Fitting an Antibody to a Helix-and-Loop Surface on a DUF4111 Domain-Containing Protein

The surface covered by this binder is built mainly from two helical stretches and the short loop between them, with smaller contributions from neighboring loops and another helical segment. It is a mixed surface: greasy side chains sit among positively charged, negatively charged and neutral polar ones. It belongs to a DUF4111 domain-containing protein from Pseudomonadota, and the binder is an antibody Fv, a heavy variable domain paired with a light one. Every structure and every binding result described here is computed; none has been measured.

The target sequence is: MSVKNGRITTLARIWRTVETDTISSKPAAASWSIKQLPQEYILVMHRAKAICIGEEKEYWDDIKALIKPCADFISDKINFKLARINLSENTYKSINMLNE

The starting antibody sequence is: VH: QVQLVQSGGEVKKPGASVKVSCKASGYNFTSYVISWVRQAPGQGLEWMGWIYPKDGDTNYEQKFQGRVTMTTDTSTGTAYMELRSLTSDDTAVYYCARGLGKINSLLPLFDFAVWGQGTTVTVSS VL: DIQLTQSPDSLAVSLGERATINCKSSQSLLGSATKKNSLAWYQQKPGQPPKLLIYWASTLVSGVPDRFSGSGSGTDFTLTISSLQAEDVAVYYCQQSYKFPLTFGGGTKVDIK

Computed backbone of the complex, before any changes:
Amino acid sequence: MSVKNGRITTLARIWRTVETDTISSKPAAASWSIKQLPQEYILVMHRAKAICIGEEKEYWDDIKALIKPCADFISDKINFKLARINLSENTYKSINMLNE
Amino acid sequence: QVQLVQSGGEVKKPGASVKVSCKASGYNFTSYVISWVRQAPGQGLEWMGWIYPKDGDTNYEQKFQGRVTMTTDTSTGTAYMELRSLTSDDTAVYYCARGLGKINSLLPLFDFAVWGQGTTVTVSS
Amino acid sequence: DIQLTQSPDSLAVSLGERATINCKSSQSLLGSATKKNSLAWYQQKPGQPPKLLIYWASTLVSGVPDRFSGSGSGTDFTLTISSLQAEDVAVYYCQQSYKFPLTFGGGTKVDIK
Repeated sequence: MSVKNGRITTLARIWRTVETDTISSKPAAASWSIKQLPQEYILVMHRAKAICIGEEKEYWDDIKALIKPCADFISDKINFKLARINLSENTYKSINMLNE
Repeated sequence: QVQLVQSGGEVKKPGASVKVSCKASGYNFTSYVISWVRQAPGQGLEWMGWIYPKDGDTNYEQKFQGRVTMTTDTSTGTAYMELRSLTSDDTAVYYCARGLGKINSLLPLFDFAVWGQGTTVTVSS
Repeated sequence: DIQLTQSPDSLAVSLGERATINCKSSQSLLGSATKKNSLAWYQQKPGQPPKLLIYWASTLVSGVPDRFSGSGSGTDFTLTISSLQAEDVAVYYCQQSYKFPLTFGGGTKVDIK
């Protein structure tokens, strides 16, 4: 598993920034992402949000096989959009947060 | 035993608003997303949006964005859909619907296993 | 947006004969991770809400008669009623739940010949 537990909401935050040029919290970006995701990944993002805000304990075993495909989907969306736009300050901040 | 019971039909004038209620029973109201779907006379089905009662989050179809508000009252297990600035194109039967699965399950969220009986809204001069 | 095209618009089938309804999607409905097709079939009779018959393209809802079956994957899907009964006279809709906005096919009216 190459995706750390916090990476799903971090990817959501970057995705929202790239798509909307808006900085938001991880939970807000997760909520935004759920509206853009294929249905098969909504459970992953909802779980990540709930863990992020402390509503659920970290537990992934039942959906473990969906984590990497969800992360890959979001990463592909980010990369496609970056290839078509000039980077903004908000986008640059979000990309730097992936290195944390 | 699992039921969605909607408010009665309404006749409205253009420019008015309508608010349809959907009372859920027989299941844990906050665990499932509620969608609203309408059907104009002689036409097919049109998804309007969803609401998640646990946190109030919504997703509206673009054509209704700005005119629709979906809310819930978790103490009564009731979902509401308000549509504003009505025109004759809004004449339809309005349904609330619930998916097969809870938001935290592997079953489909948006394949609608439970439907309200429908609420006819007629918009005429 | 994903468009669903049903064919035919209507059909008449003799009692006990097979009815076949097609649904074509403008995009693949196959989940790359789950390998499930997010395609559902509904039956609607006059004055009633739709009734879910099939989800994941081919999974029959509990309580639905086994004369109903669904098949297909990706973009091409079929609902089959193996031996049409009088109570099967209705309009049938396909619906995709792969991504928002959720969309429905235009419907297929099934009558007895």

Residues are numbered sequentially along each chain as shown, and the prefixes H: and L: mark the antibody's heavy and light chains. Residues without a prefix in the discussion of contacts belong to the target.

In the starting model, the heavy chain covers one side of the site. H:W50 packs on target I34, H:Y52 on H46, and H:D55 and H:D57 form salt bridges with K49 and K35. The third heavy-chain loop, CDR-H3, lays H:I103, H:N104, H:L106 and H:L109 over H46, L43 and I42. The light chain gathers around target P38, Q39, E40 and Y41, using its first and third loops, CDR-L1 and CDR-L3. Each mutant below carries one substitution and is compared with the incumbent, the best design up to that point.

The first mutant carries L:T34V, in CDR-L1. In the incumbent, L:T34 packs on target E40 and hydrogen-bonds to it through both its backbone and its side chain. Valine has nearly the same size as threonine but no hydroxyl. The mutant is a poorer predicted binder, and the starting design stays the incumbent. The model no longer settles on a dependable arrangement, so no new contacts can be read. The likely reason is that valine cannot supply the side-chain hydrogen bond beside a charged glutamate.

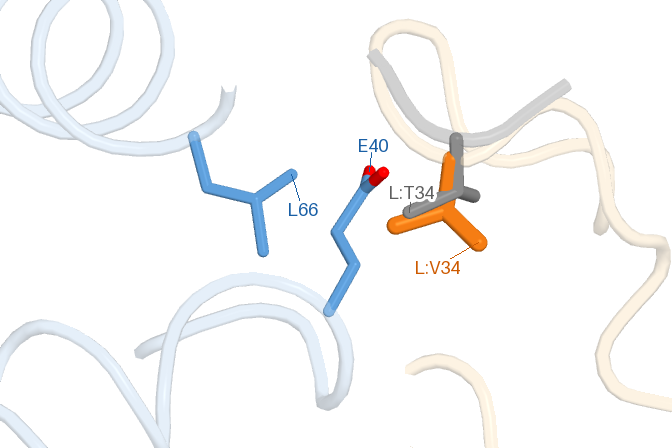
Close-up of L:T34V with target residues E40 and L66; the old side chain is gray, the new one orange and the target's residues blue. In every panel, a dashed line is a polar contact in that particular model; some don't hold up in repeat predictions, and the text doesn't count them.

L:S38G is next, toward the far end of the same loop. L:S38 only grazes target Q39, and glycine removes its side chain altogether. The substitution is predicted to be neutral, and the incumbent is retained. Glycine makes no lasting contact with the target, which fits the inference that the serine side chain was contributing little.

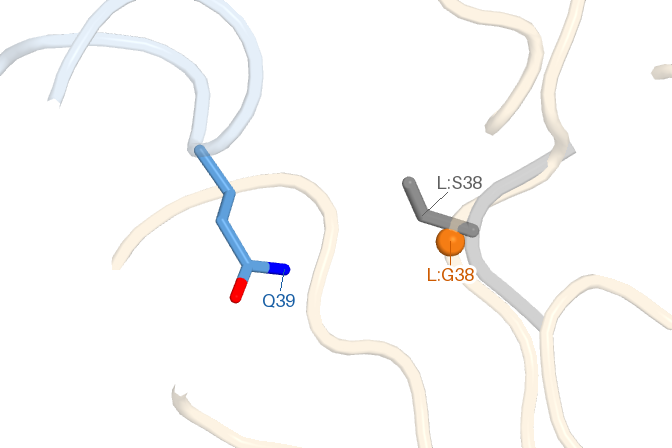
Close-up of L:S38G beside target residue Q39.

In CDR-L3, the next substitution is L:S97L. L:S97 makes two kinds of hydrogen bond to target Q39, one from its backbone and one from its side chain. Leucine is larger and wholly nonpolar. By the model, this mutant is far less likely to bind, and L:S97 is kept. The prediction offers no trustworthy placement for the leucine. A greasy side chain cannot replace serine's hydrogen bond to the polar glutamine, which probably accounts for at least part of the loss.

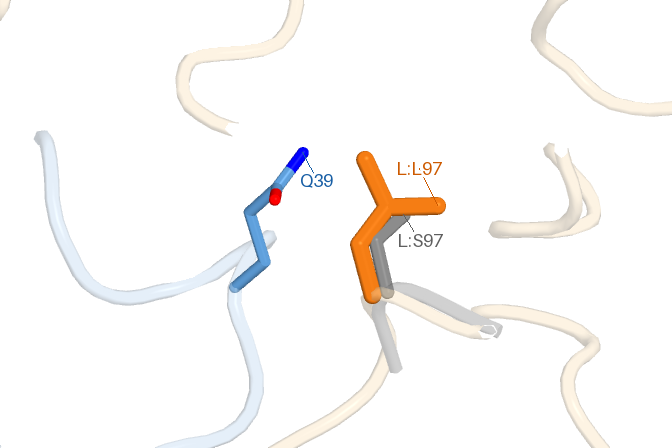
Close-up of L:S97L beside target residue Q39.

Attention moves to CDR-H3 with H:S105N. H:S105 sits between two residues that pack on target L43, yet makes only slight contact with that leucine itself. Asparagine is also polar and uncharged, but bulkier. The mutant comes out far behind in the prediction, so the incumbent is unchanged. Its binding arrangement is not resolved with any confidence. One plausible inference is that there is little room here for a larger side chain.

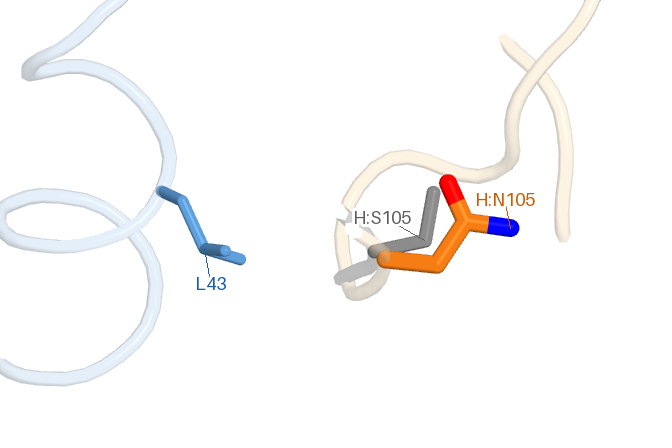
Close-up of H:S105N beside target residue L43.

L:A33Y returns to CDR-L1. L:A33 is a small residue packed against target Y41 and P69, and tyrosine puts a large aromatic ring in its place. The substitution is predicted to be strongly deleterious, and alanine remains. No reliable set of contacts emerges for the tyrosine. Its size is the likeliest problem, since the alanine already lies close against the target.

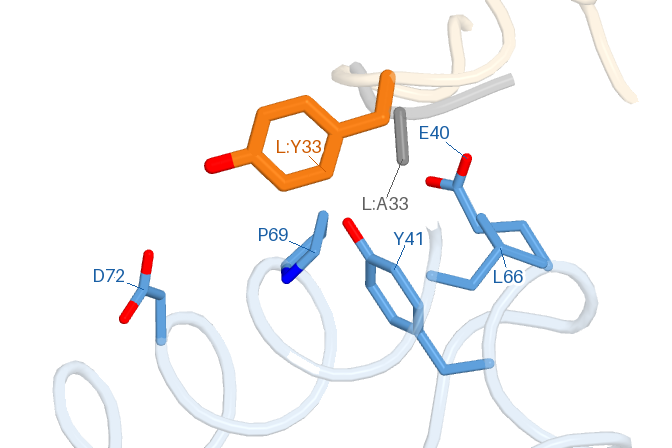
Close-up of L:A33Y with target residues E40, Y41, L66, P69 and D72.

Two positions earlier in that loop, L:G31S adds a small hydroxyl-bearing side chain where there was none. L:G31 comes near target E40 without making a substantial contact. The mutant is predicted to bind much worse, and glycine stays. The model cannot place the complex securely. The old contact is too slight to explain so large an effect; a possible reason is that even a small added side chain is poorly accommodated.

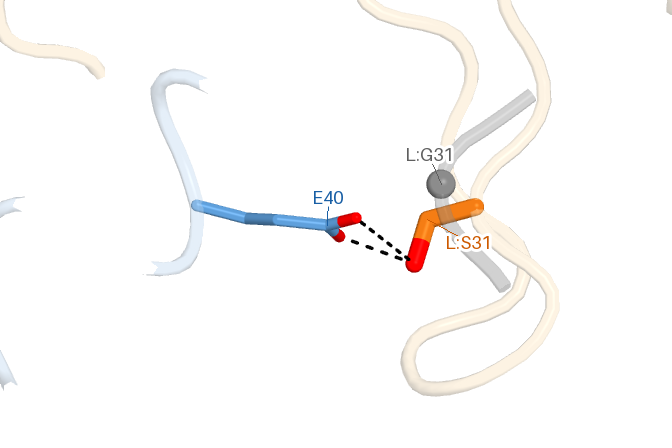
Close-up of L:G31S beside target residue E40.

The next mutant revisits the CDR-H3 serine with H:S105R. The original residue still has only its slight contact with target L43, but the replacement is now long and positively charged. Again the mutant is a much poorer predicted binder, and H:S105 is retained. No dependable pose is available to show where the arginine goes. Asparagine and arginine differ in charge but are both larger than serine, so size is the simpler shared explanation.

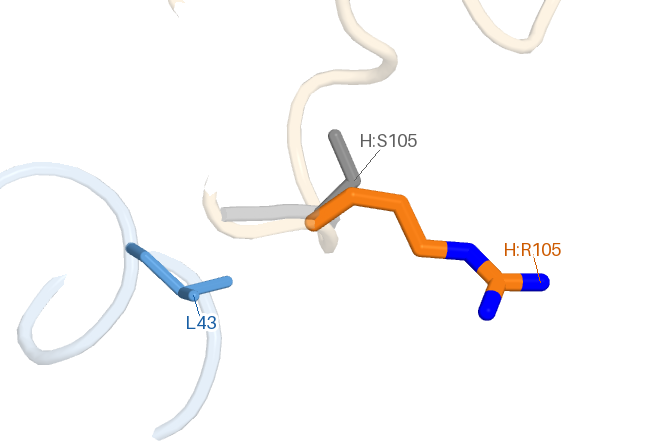
Close-up of H:S105R beside target residue L43.

L:T34R tests the threonine position a second time. L:T34 packs on target E40 and hydrogen-bonds to it from backbone and side chain; arginine brings a positive charge that could, in principle, attract the glutamate. The mutant falls far behind the incumbent in the prediction, and threonine is kept. The modelled complex is too uncertain to show any salt bridge. Here arginine's much greater size is the likely difficulty, outweighing whatever its charge might offer.

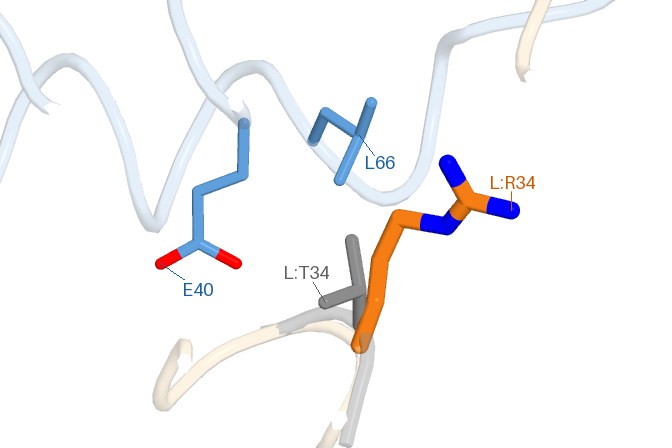
Close-up of L:T34R with target residues E40 and L66.

In CDR-H2, H:T58I exchanges a polar side chain for a greasy, branched one. H:T58 touches the target through a backbone hydrogen bond to K35. The mutant is predicted to bind about as well as the incumbent, which therefore stands. The isoleucine keeps the same backbone hydrogen bond. That contact does not depend on the side chain, which probably explains why the exchange matters so little.

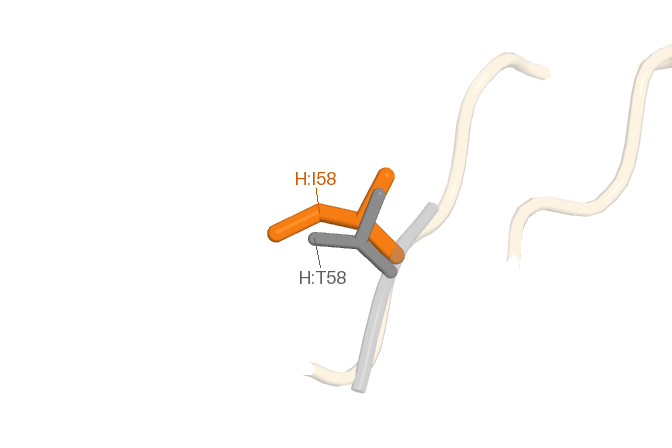
Close-up of H:T58I, with no target residue near enough to be drawn.

L:A33H places a different ring at the alanine position in CDR-L1. As before, L:A33 packs on target Y41 and P69; histidine is smaller than tyrosine and more polar, but still much larger than alanine. The prediction puts this mutant far behind, and alanine is kept once more. There is no confident arrangement from which to read its contacts. Since tyrosine and histidine share an outcome, bulk is again the reasonable inference.

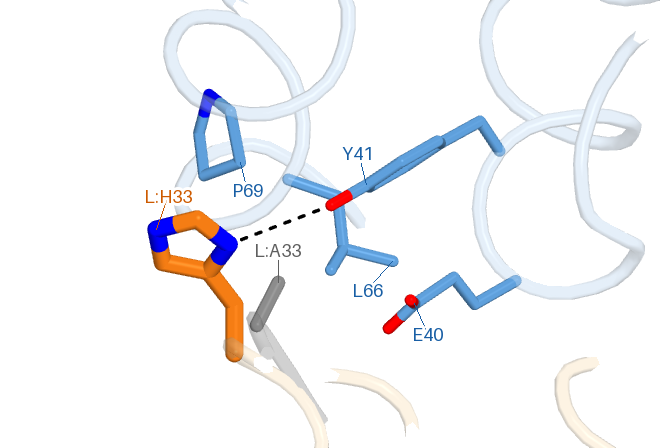
Close-up of L:A33H with target residues E40, Y41, L66 and P69.

H:W50F is a change from one aromatic residue to another. H:W50, in CDR-H2, packs on target I34, and phenylalanine would keep a nonpolar ring but a smaller one. The model rates the mutant much less likely to bind, so tryptophan remains. The phenylalanine's position in the complex is not reliably predicted. Its smaller ring probably leaves part of the tryptophan's nonpolar coverage unfilled.

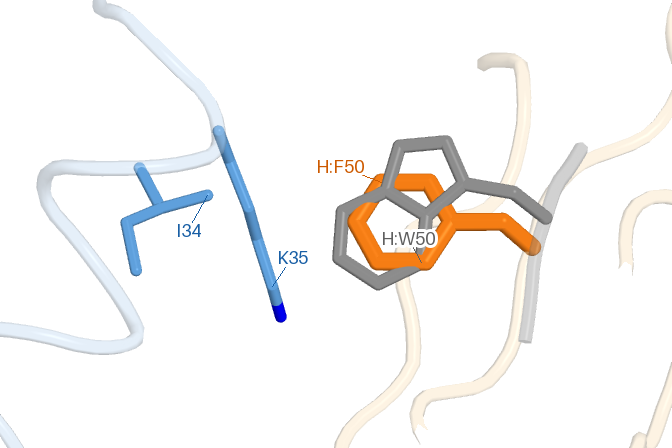
Close-up of H:W50F with target residues I34 and K35.

The substitution H:I103K puts a positive charge into CDR-H3. H:I103 packs on target H46. The mutant is neither a better nor a poorer predicted binder to any clear degree, and isoleucine is carried forward. Lysine still packs on H46. Elsewhere H:D57 gains a salt bridge with K49, while the backbone hydrogen bonds from H:L109 and H:F110 to Q39 and the hydrogen bond from L:S32 to Y41 disappear. Lysine's long carbon chain may preserve enough of the packing, though the mixed changes do not fully explain the balance.

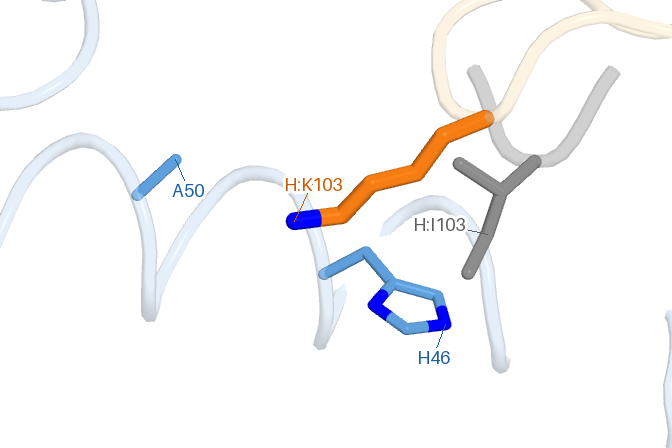
Close-up of H:I103K with target residues H46 and A50.

L:F100W enlarges an aromatic side chain in CDR-L3. L:F100 packs on target K35 and I42. The mutant is predicted to be a far poorer binder, and phenylalanine stays in place. The model gives no firm placement for the tryptophan. Both residues are aromatic, so the larger ring system is the more likely source of trouble.

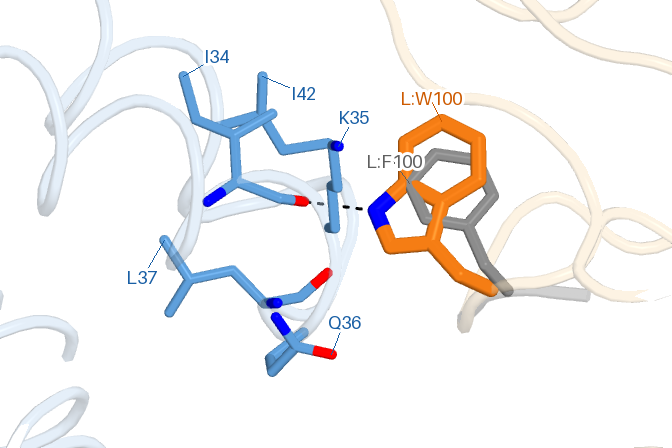
Close-up of L:F100W with target residues I34, K35, Q36, L37 and I42.

H:L109S makes a CDR-H3 side chain both smaller and polar. H:L109 packs on target I42 and gives a backbone hydrogen bond to Q39. The mutant comes out ahead in the prediction and becomes the new incumbent, carrying H:S109 forward. The serine makes only slight contact with Q39, and the backbone hydrogen bond from H:F110 to Q39 is also gone, but H:I103 now packs on I42. That replacement packing may help the nonpolar I42 stay covered, although the contacts alone do not account for the gain.

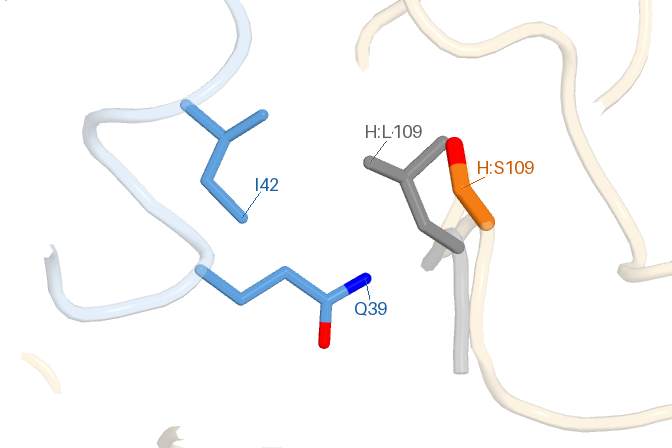
Close-up of H:L109S with target residues Q39 and I42.

With H:S109 in place, L:S38Y revisits a position in CDR-L1 where glycine has already been tried. L:S38 still only brushes target Q39, and tyrosine adds a large aromatic ring with a polar hydroxyl. The substitution is predicted to be strongly beneficial, and L:Y38 joins H:S109 in the incumbent. Tyrosine packs on both Q39 and E40, while L:T34 loses its side-chain hydrogen bond to E40. The broader contact made by the ring is the likely source of the improvement, and it appears to outweigh that loss.

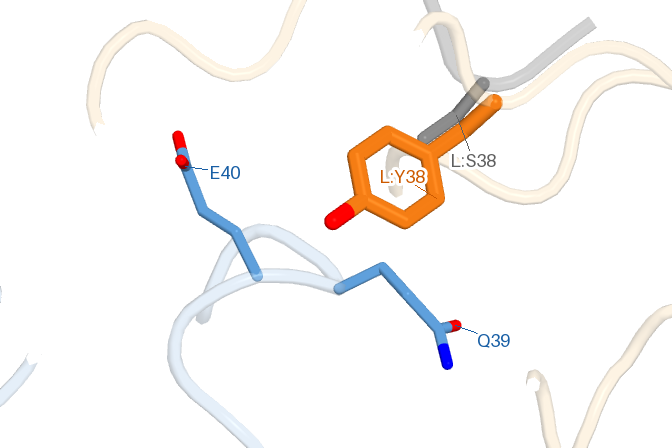
Close-up of L:S38Y with target residues Q39 and E40.

H:P108I acts on the residue just before H:S109. H:P108 makes marginal contact with target Q39; isoleucine is also nonpolar, but lacks proline's ring. The mutant is predicted to bind far worse, and proline is retained. Isoleucine has no lasting contact with the target, even though H:D57 gains a hydrogen bond to S31 and a salt bridge with K49. Those gains point the other way, so the contacts do not explain the result; losing proline's restraint on the loop is one possibility.

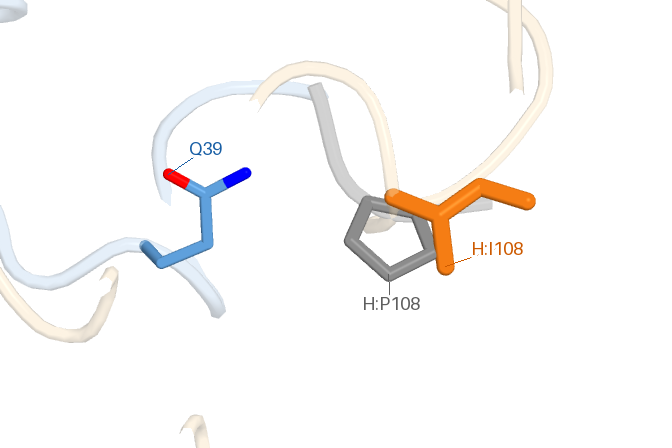
Close-up of H:P108I beside target residue Q39.

H:I103M comes back to the position where lysine was tried, now alongside H:S109 and L:Y38. In this incumbent, H:I103 packs on target I42 and H46, and methionine offers a longer, unbranched nonpolar side chain. The mutant is a better predicted binder and replaces the incumbent. Methionine keeps the packing on H46 but not on I42. Around it, H:K54 exchanges a salt bridge with E55 for one with E56, H:D57 gains a hydrogen bond to S31, H:N104 loses a backbone hydrogen bond to R47, and H:D55 comes unfavorably close to the like-charged E55. Methionine's flexibility may let the loop adjust, but the gain cannot be assigned to any single contact.

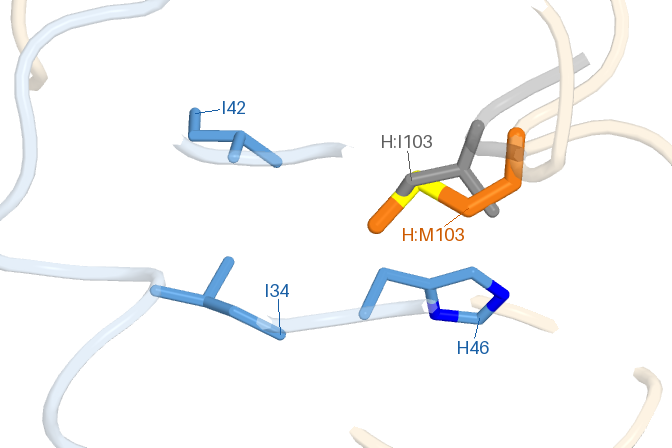
Close-up of H:I103M with target residues I34, I42 and H46.

The best design overall combines H:L109S, L:S38Y and H:I103M, and it is a far better predicted binder than the starting antibody.

The final antibody sequence is: VH: QVQLVQSGGEVKKPGASVKVSCKASGYNFTSYVISWVRQAPGQGLEWMGWIYPKDGDTNYEQKFQGRVTMTTDTSTGTAYMELRSLTSDDTAVYYCARGLGKMNSLLPSFDFAVWGQGTTVTVSS VL: DIQLTQSPDSLAVSLGERATINCKSSQSLLGSATKKNYLAWYQQKPGQPPKLLIYWASTLVSGVPDRFSGSGSGTDFTLTISSLQAEDVAVYYCQQSYKFPLTFGGGTKVDIK

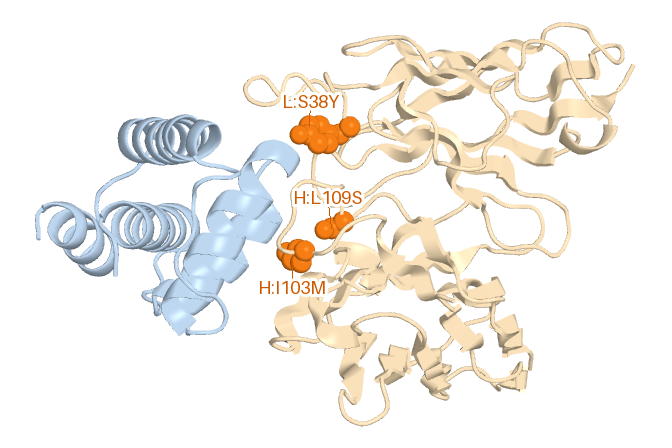
The whole final complex, with the target in pale blue, the binder in pale orange and the side chains that differ from the start as orange spheres.

What, then, does this target want from a binder? Around target Q39 and E40, the predictions favor a closely fitted light chain. They favor tyrosine at L:38, where serine and glycine do about equally well and neither matches the ring. They favor serine at L:97, which hydrogen-bonds to Q39, and threonine at L:34 over both valine and arginine. Threonine's side-chain hydrogen bond is not indispensable, however, because it is absent once L:Y38 is present. Small residues are favored at L:31 and L:33, where every larger side chain tried is predicted to be strongly deleterious.

Over the nonpolar parts of the site, the predictions favor aromatic residues of particular sizes: tryptophan at H:50 against I34, and phenylalanine at L:100 against K35 and I42. An aromatic ring alone is not enough, since a smaller ring at the first position and a larger one at the second both fare far worse. At H:103, beside H46, methionine is favored over isoleucine, and lysine is roughly equal to isoleucine; the two comparisons use different incumbents, so methionine and lysine have not been compared directly.

The rest of CDR-H3 calls for restraint. The predictions favor serine at H:105 over larger polar or charged residues, proline at H:108 over isoleucine, and serine at H:109 over leucine, though the contacts leave the last two preferences partly unexplained. H:58 is more tolerant, as its contact with K35 comes from the backbone. The acidic residues H:D55 and H:D57 are well suited to the positive charge of K49, and H:K54 to the negative charge of E56, but these three positions were never varied, so their importance remains an inference. What to avoid, by the model, is added bulk where the antibody already lies close to the target, and the loss of polar groups that face Q39 and E40 unless new contacts make up for it.